# Mutating a minibinder against a bacterial HEPN domain-containing protein

The target is a bacterial HEPN domain-containing protein.

Target sequence: MSPHTYQQWLAVAKQRASDAEAISKHQPQSVGSVYLAGYAIECSLKALLHRQGRPFPQHGNEGHNLKGLWEASGFRLCDLQDTKGIQTFFLQEWNTAWRYETTIPSNPGLAIADLMQGAKLLTGKIQTAVRRRPKRR

Starting binder: MTEAEVREVARYLTEEEQAAFREHLRKYREYKASGESAFAEKFYHNRVEYFVEKAKRRKEEAEARKGGGKQ

Predicted structure:
Amino acid sequence: MSPHTYQQWLAVAKQRASDAEAISKHQPQSVGSVYLAGYAIECSLKALLHRQGRPFPQHGNEGHNLKGLWEASGFRLCDLQDTKGIQTFFLQEWNTAWRYETTIPSNPGLAIADLMQGAKLLTGKIQTAVRRRPKRR
Amino acid sequence: MTEAEVREVARYLTEEEQAAFREHLRKYREYKASGESAFAEKFYHNRVEYFVEKAKRRKEEAEARKGGGKQ
């Protein structure tokens, strides 16, 4: 069953982040940890879109398109502090096909630990935006 | 990307950002030259585009302060 409220989306996001962190601590080179971290970002963005009262794709590849969800939420790449590219790479390249991978496709040399930090920065930024009190728009 | 465009982007970056931008752009050009065009395009979007967008935002902000805006 898909979440129905922004709070439920946030709860899923936080659970996926916790799962990813647990894997990362025991298997620091795990692609699985960054795969799950991508869902933490996705669910954070869906929470934000839901709270904004905006529709978002529930089905197919567009529901997992992090850059599309990011832009639909009103964000741009220039809103990041990302000289290392560890957040940008998630937005551009994270894909559900990573569930079938033992190495990260198209990786320009970013370490798994750095990508885990990138996911924490992204989810933190998005979840801060979710917790702001929106006005009717 | 011409050298004039590179200098324009770099103008709006900090020293740290500029060093990263120039190094990533150098790698992008190397991948293009080696015939790895698909990877090079992904590399551009992953490691170069951020700096271009950052510079564009800062340029727009600087132009607005000079009274170029209608505000």

All structures and binding outcomes here are computed predictions, and none comes from a laboratory measurement.

## The binder's third helix

Round 1. Binder Arg47 hydrogen bonds to the target's Lys84 backbone and touches its Pro108, while binder Tyr50 lies against target Leu80 and Asp82, bonding to both backbones. What do Arg47Asp and Tyr50Met do?

Result: Predicted affinity is far lower, with no reliable bound position. Methionine cannot replace tyrosine's hydroxyl, and aspartate may repel target Asp82, so either mutation could be responsible.

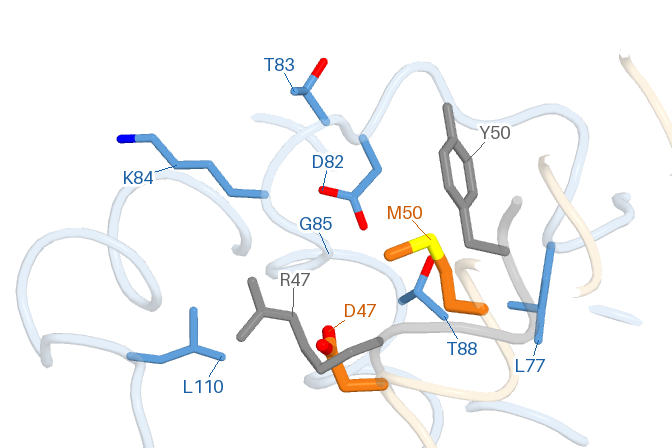
Tyr50Met and Arg47Asp, old side chains in gray and new in orange, with target residues including Asp82, Thr83 and Lys84 in blue. Dashes in these pictures mark polar contacts in a single prediction; the text counts only contacts that most of the models share.

Round 2. What about Glu30Ala, on the second helix with no lasting target contact, together with Lys42Arg, where the lysine forms a salt bridge with target Glu93?

Result: This is a better predicted binder and becomes the incumbent, the design on which further mutations are made. Binder Arg42 keeps the bridge and adds a hydrogen bond to target Ser106. Its broader charged group probably helps by reaching both partners, though helix-favoring alanine may also contribute.

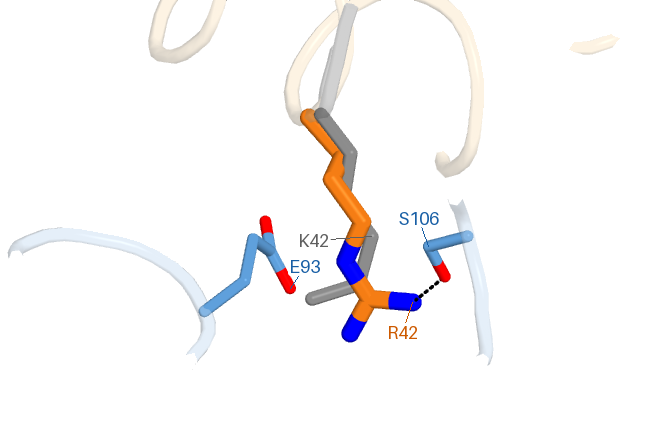
Lys42Arg beside target Glu93 and Ser106.

Round 3. Binder Glu53 grazes target Cys78, while binder Lys54 rests on it and hydrogen bonds to the target backbone at Cys78 and Leu80. How do Glu53Lys and Lys54Met fare?

Result: Computed binding goes down sharply, and the binder's placement is uncertain. Methionine cannot donate lysine's hydrogen bonds, a plausible cause, although the neighboring charge reversal may matter too.

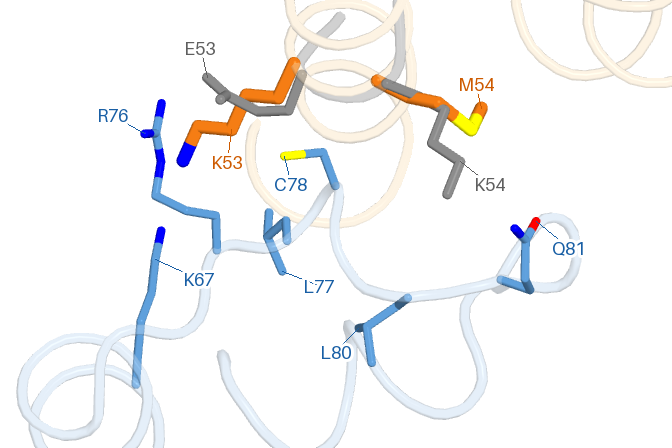
Lys54Met and Glu53Lys overlaid on the earlier pose, near target Arg76, Cys78 and Leu80.

Round 4. Tyr50Phe removes the hydroxyl from the ring that meets target Leu80 and Asp82. Arg57Glu replaces a residue that touches target Cys78 and pairs with target Asp79. What follows?

Result: The variant ranks far worse and has no dependable pose. Lost hydroxyl bonds, repulsion from target Asp79, or both could explain it.

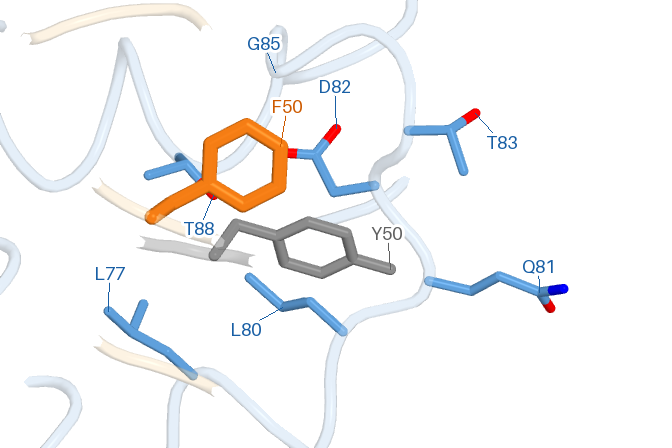
Tyr50Phe among target Leu77, Leu80, Gln81 and Asp82.

Round 5. What happens when Arg42His replaces the partner of target Glu93 and Ser106, and Glu53Lys reverses a charge at the edge of target Cys78?

Result: The design is predicted to bind much worse, and no convincing complex forms. Histidine, shorter and mostly neutral, probably cannot keep the salt bridge, but the new lysine may share the blame.

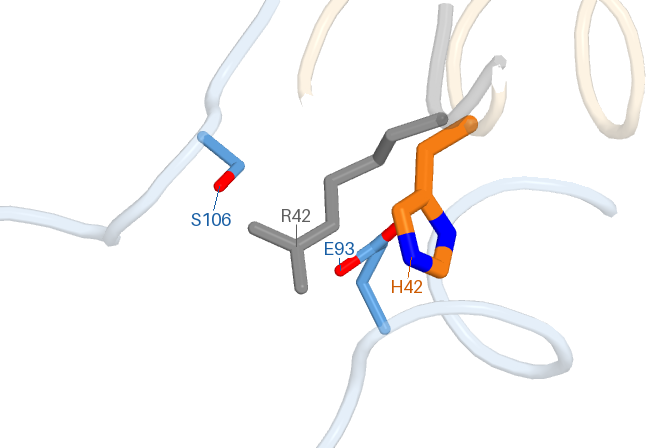
Arg42His overlaid on the earlier pose, with target Glu93 and Ser106.

## The middle of the interface

Round 6. Binder Asn46 nestles against target Phe89 and Glu93, hydrogen bonding to the latter, and binder Phe51 touches target Thr83. What is the effect of Asn46Tyr with Phe51Leu?

Result: Predicted affinity is much lower, leaving the pose unresolved. Tyrosine may be too large for asparagine's space, and leucine may cover target Thr83 less well.

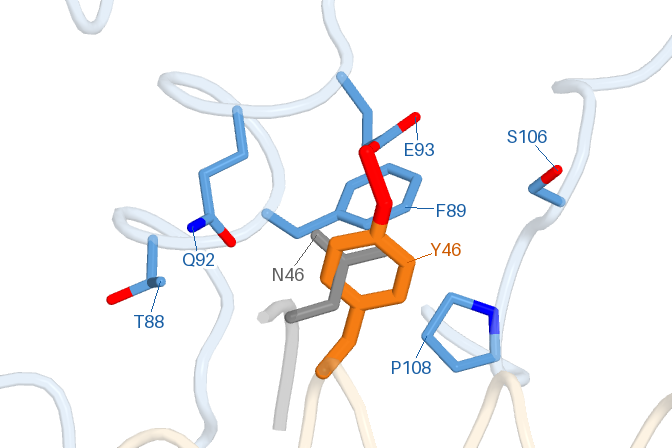
Asn46Tyr near target Phe89, Gln92 and Glu93.

Round 7. And if the same Asn46Tyr, at target Phe89 and Glu93, comes with Arg47Phe, replacing the contact with target Lys84 and Pro108?

Result: This too is a far poorer predicted binder without a clear pose. The shared tyrosine makes crowding at binder position 46 a reasonable suspicion, though it is not tested alone.

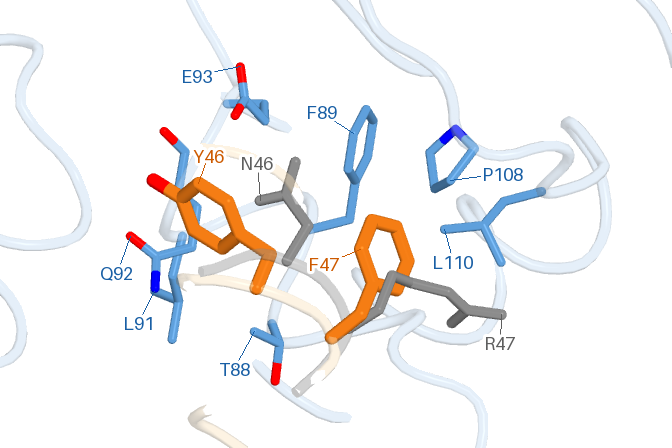
Asn46Tyr and Arg47Phe overlaid on the earlier pose, near target Phe89, Glu93 and Pro108.

## The target's Cys78 to Asp82 stretch, and Glu93

Round 8. Binder Glu53 only brushes target Cys78, while binder Arg57 leans on it and bridges to target Asp79. What do Glu53Ser and Arg57Ser change?

Result: Computed binding is about the same, and the incumbent stays. Binder Ser53 hydrogen bonds to the backbone of target Cys78, and binder Ser57 still touches that cysteine. The salt bridge seems either dispensable or offset by the new bond.

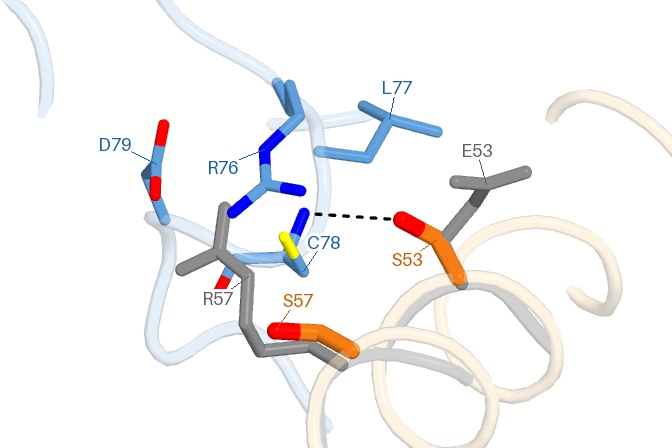
Arg57Ser and Glu53Ser beside target Cys78 and Asp79.

Round 9. How does the binder respond to Arg42Ser, at its link to target Glu93 and Ser106, plus Tyr50Phe, at its link to target Leu80 and Asp82?

Result: It ranks far worse and cannot be placed reliably. Serine lacks arginine's reach and charge, and phenylalanine lacks the hydroxyl, so two separate attachments may weaken together.

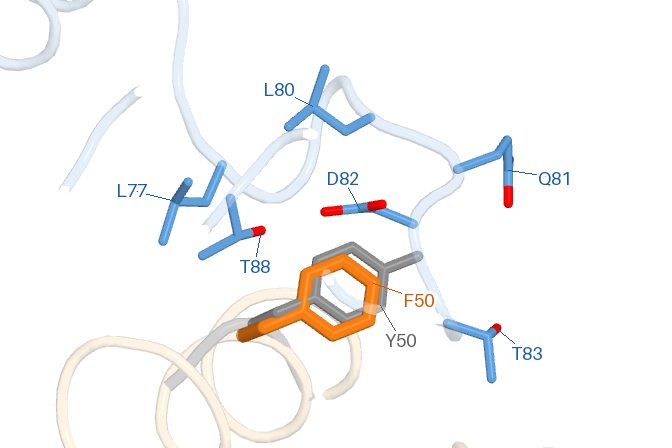
Tyr50Phe overlaid on the earlier pose, near target Leu80 and Asp82.

Round 10. With those same contacts at stake, what comes of Arg42Asn alongside Tyr50Phe?

Result: Predicted affinity is again far lower, with no settled pose. An amide at binder position 42 does not rescue the pair, perhaps because it is still short and neutral, or because losing the hydroxyl is costly enough.

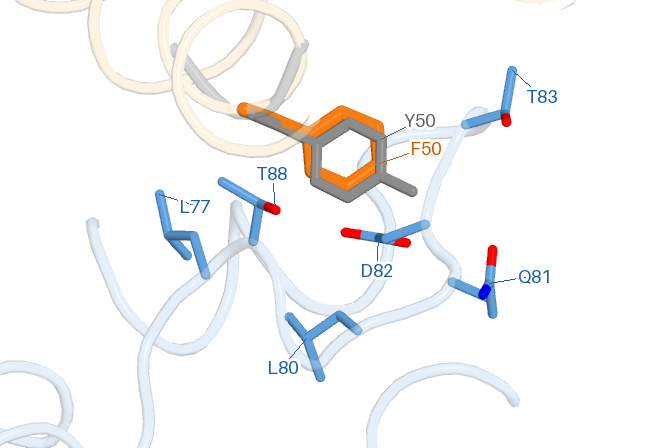
Tyr50Phe overlaid on the earlier pose, with target Leu77, Leu80 and Asp82.

Round 11. Binder Lys54 bonds to the target backbone at Cys78 and Leu80, and binder Arg57 pairs with target Asp79. Where do Lys54Glu and Arg57Leu lead?

Result: Computed binding goes down steeply, and the complex is poorly defined. Since serine is tolerated at binder position 57 in round 8, suspicion falls mainly on the glutamate, which cannot donate hydrogen bonds to backbone carbonyls.

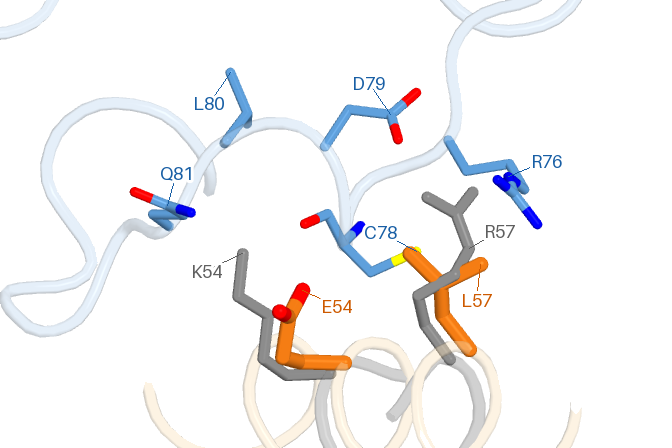
Arg57Leu and Lys54Glu near target Cys78, Asp79 and Leu80.

## The binder's second and third helices

Round 12. Binder His24 has no lasting target contact, whereas binder Arg47 reaches target Lys84 and Pro108. What do His24Trp and Arg47Gly bring?

Result: The design is predicted to bind better and becomes the incumbent. Neither new residue holds a steady target contact, but the binder shifts. Its Ala20 now meets target Thr83, its Phe39 target Glu93, and its Arg42 target Gln92. Meanwhile binder His45 loses a backbone hydrogen bond to target Gln92, and binder Asn46 loses its contact with target Phe89 and its bond to target Glu93.

Removing the long arginine may let the binder settle differently, but the contacts do not clearly explain the gain.

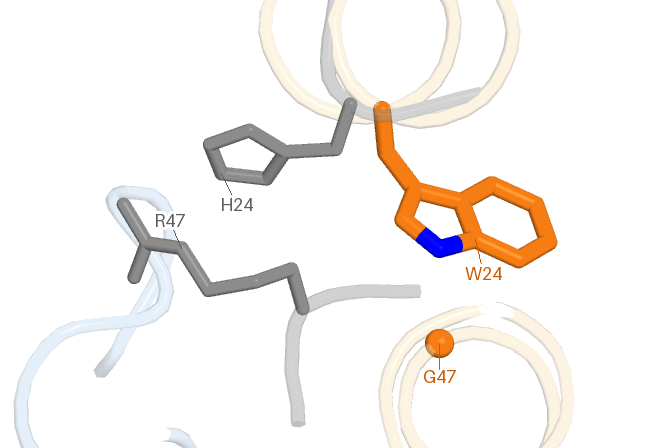
Arg47Gly and His24Trp, with the old binder overlaid on the new pose and no target residue close enough to draw.

## Around target Gln92 and Glu93

Round 13. Binder His45 now just skims target Lys67, and binder Val52 has no regular target partner. How does His45Arg with Val52Lys turn out?

Result: It is a much poorer predicted binder, with no trustworthy pose. The old contacts offer little explanation; lysine in place of a hydrophobic valine might disturb the binder's own packing.

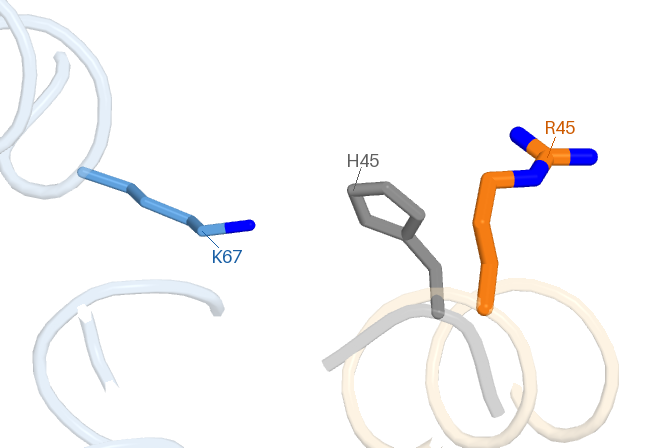
His45Arg overlaid on the earlier pose, beside target Lys67.

Round 14. What if His45Arg, at that faint contact with target Lys67, is paired with Ser37Asn, at a position without steady target contact?

Result: Predicted affinity is higher, making this the incumbent. Binder Arg45 lies against target Gln92, forms hydrogen bonds with it involving each residue's backbone, and makes a salt bridge with target Glu93. The pose shifts again, and binder Trp24 bonds to the target's Thr83 backbone and rests on its Pro108. Binder Arg42 gives up its Gln92 contact and Glu93 bridge on the target to settle against target Ser106, while binder Phe39 leaves target Glu93.

The new arginine plausibly drives the gain, although Ser37Asn is not separated from it. This also points to Val52Lys as the likelier problem in round 13.

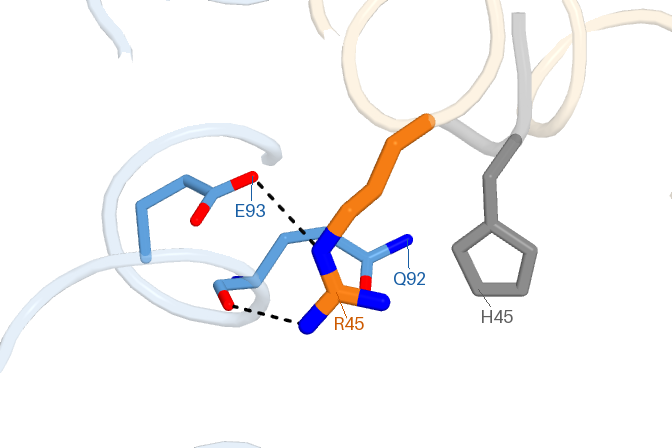
His45Arg with target Gln92 and Glu93, the old binder overlaid on the new pose.

Round 15. Arg45Tyr replaces the partner of target Gln92 and Glu93, and Arg57Ile that of target Cys78 and Asp79. How does the pair rank?

Result: It ranks far worse. Binder Tyr45 keeps only its backbone bond to target Gln92, and binder Ile57 only the contact with target Cys78. Binder Arg42 returns to target Glu93, abandoning target Asn107 and Pro108, and binder Glu49 loses its salt bridge with target Lys67. The lost charge pairs and this rearrangement probably share the cost.

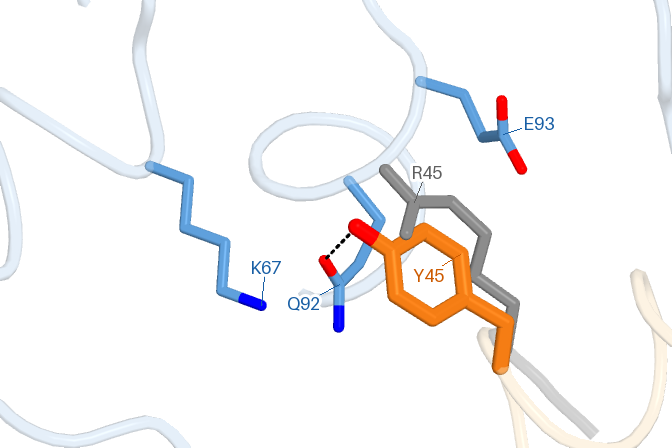
Arg45Tyr near target Lys67, Gln92 and Glu93.

Round 16. Binder Glu17 lightly touches target Thr83, while binder Arg42 lies along the target's Ser106 and Pro108 and bonds to its Asn107 backbone. What do Glu17Asp and Arg42Asn do?

Result: Computed binding goes far down, and no firm pose emerges. Asparagine is probably too short to span that target loop, though the aspartate is not cleared.

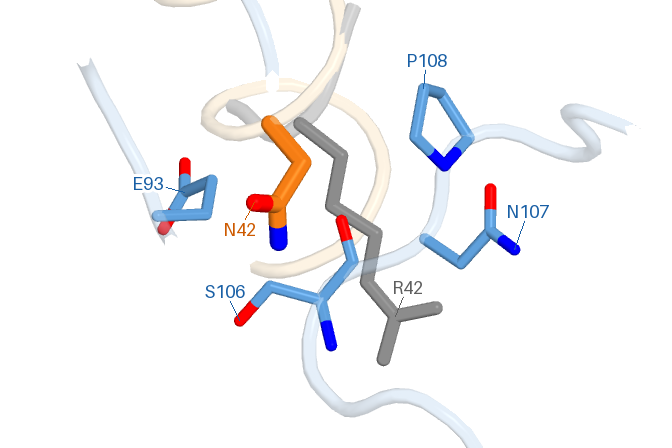
Arg42Asn overlaid on the earlier pose, near target Ser106, Asn107 and Pro108.

Round 17. Binder Arg45 engages target Gln92 and Glu93, and binder Asn46 once more touches target Phe89 and bonds to target Glu93. What about Arg45Gly with Asn46Leu?

Result: The variant is predicted to bind far worse, its position left uncertain. Neither replacement has a polar side chain for target Glu93, and glycine may also loosen the helix.

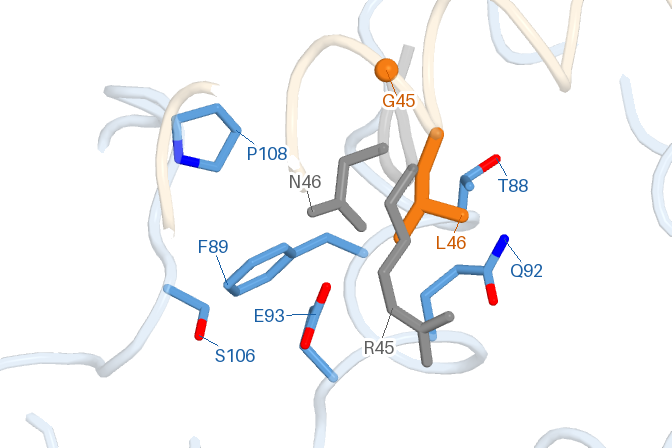
Asn46Leu and Arg45Gly overlaid on the earlier pose, near target Phe89, Gln92 and Glu93.

Round 18. What happens when Arg45Tyr, facing target Gln92 and Glu93, accompanies Glu53Asp, which shortens a residue grazing target Leu77 and Cys78?

Result: Predicted affinity is much lower, with no reliable complex. As in round 15, losing arginine's salt bridge with target Glu93 is a likely cause, though the second mutation may add to it.

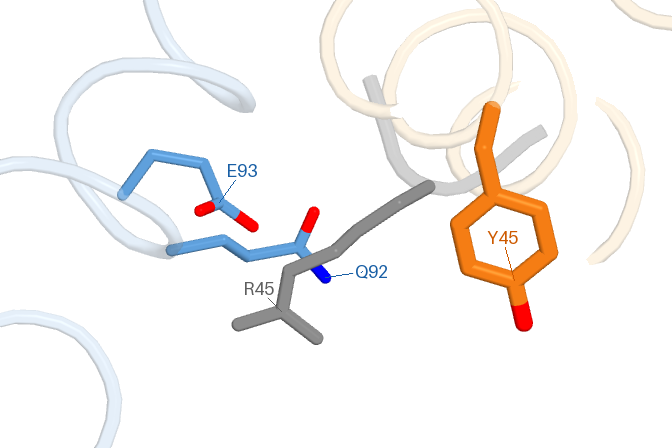
Arg45Tyr beside target Gln92 and Glu93.

## The whole interface

The best design is the round 14 incumbent, a far better predicted binder than the start. It carries His24Trp, Glu30Ala, Ser37Asn, Lys42Arg, His45Arg and Arg47Gly, and its interface is modelled with confidence.

Final binder: MTEAEVREVARYLTEEEQAAFREWLRKYRAYKASGENAFAERFYRNGVEYFVEKAKRRKEEAEARKGGGKQ

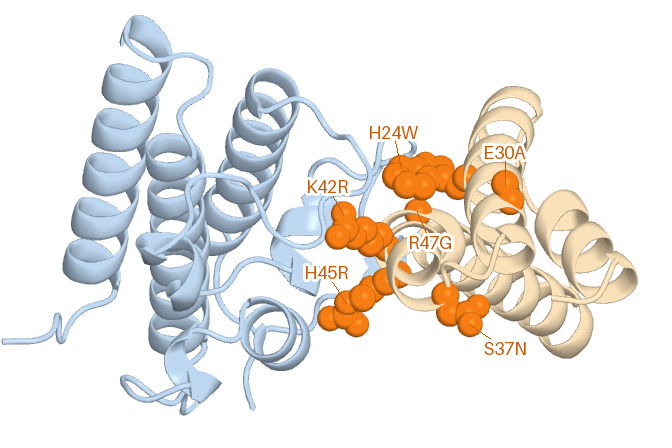
The whole final complex, target in pale blue and binder in pale orange, with side chains that differ from the start as orange spheres.

The predictions favor a binder that offers hydrogen bonds to the target's exposed backbone and complements its Glu93. That means long, positive arginines at binder position 42, for the target's Ser106 to Pro108 loop, and at 45, for its Gln92 and Glu93, beside a compact polar asparagine at 46. Farther along, binder Tyr50 and Lys54 supply donors to the target backbone at Cys78, Leu80 and Asp82, and binder Glu49 pairs with target Lys67. Binder Ala20, Trp24, Phe43 and Phe51 provide mostly aromatic cover for target Thr83 and Pro108.

Small residues are accepted at binder positions 53 and 57, and at 47 alongside Trp24. The predictions disfavor designs that shorten binder Arg42, replace its Arg45, put a bulky or hydrophobic residue at 46, remove the donors at 50 or 54, or place lysine at 52 or 53. Because the mutations come in pairs, each of these single-position lessons remains an inference.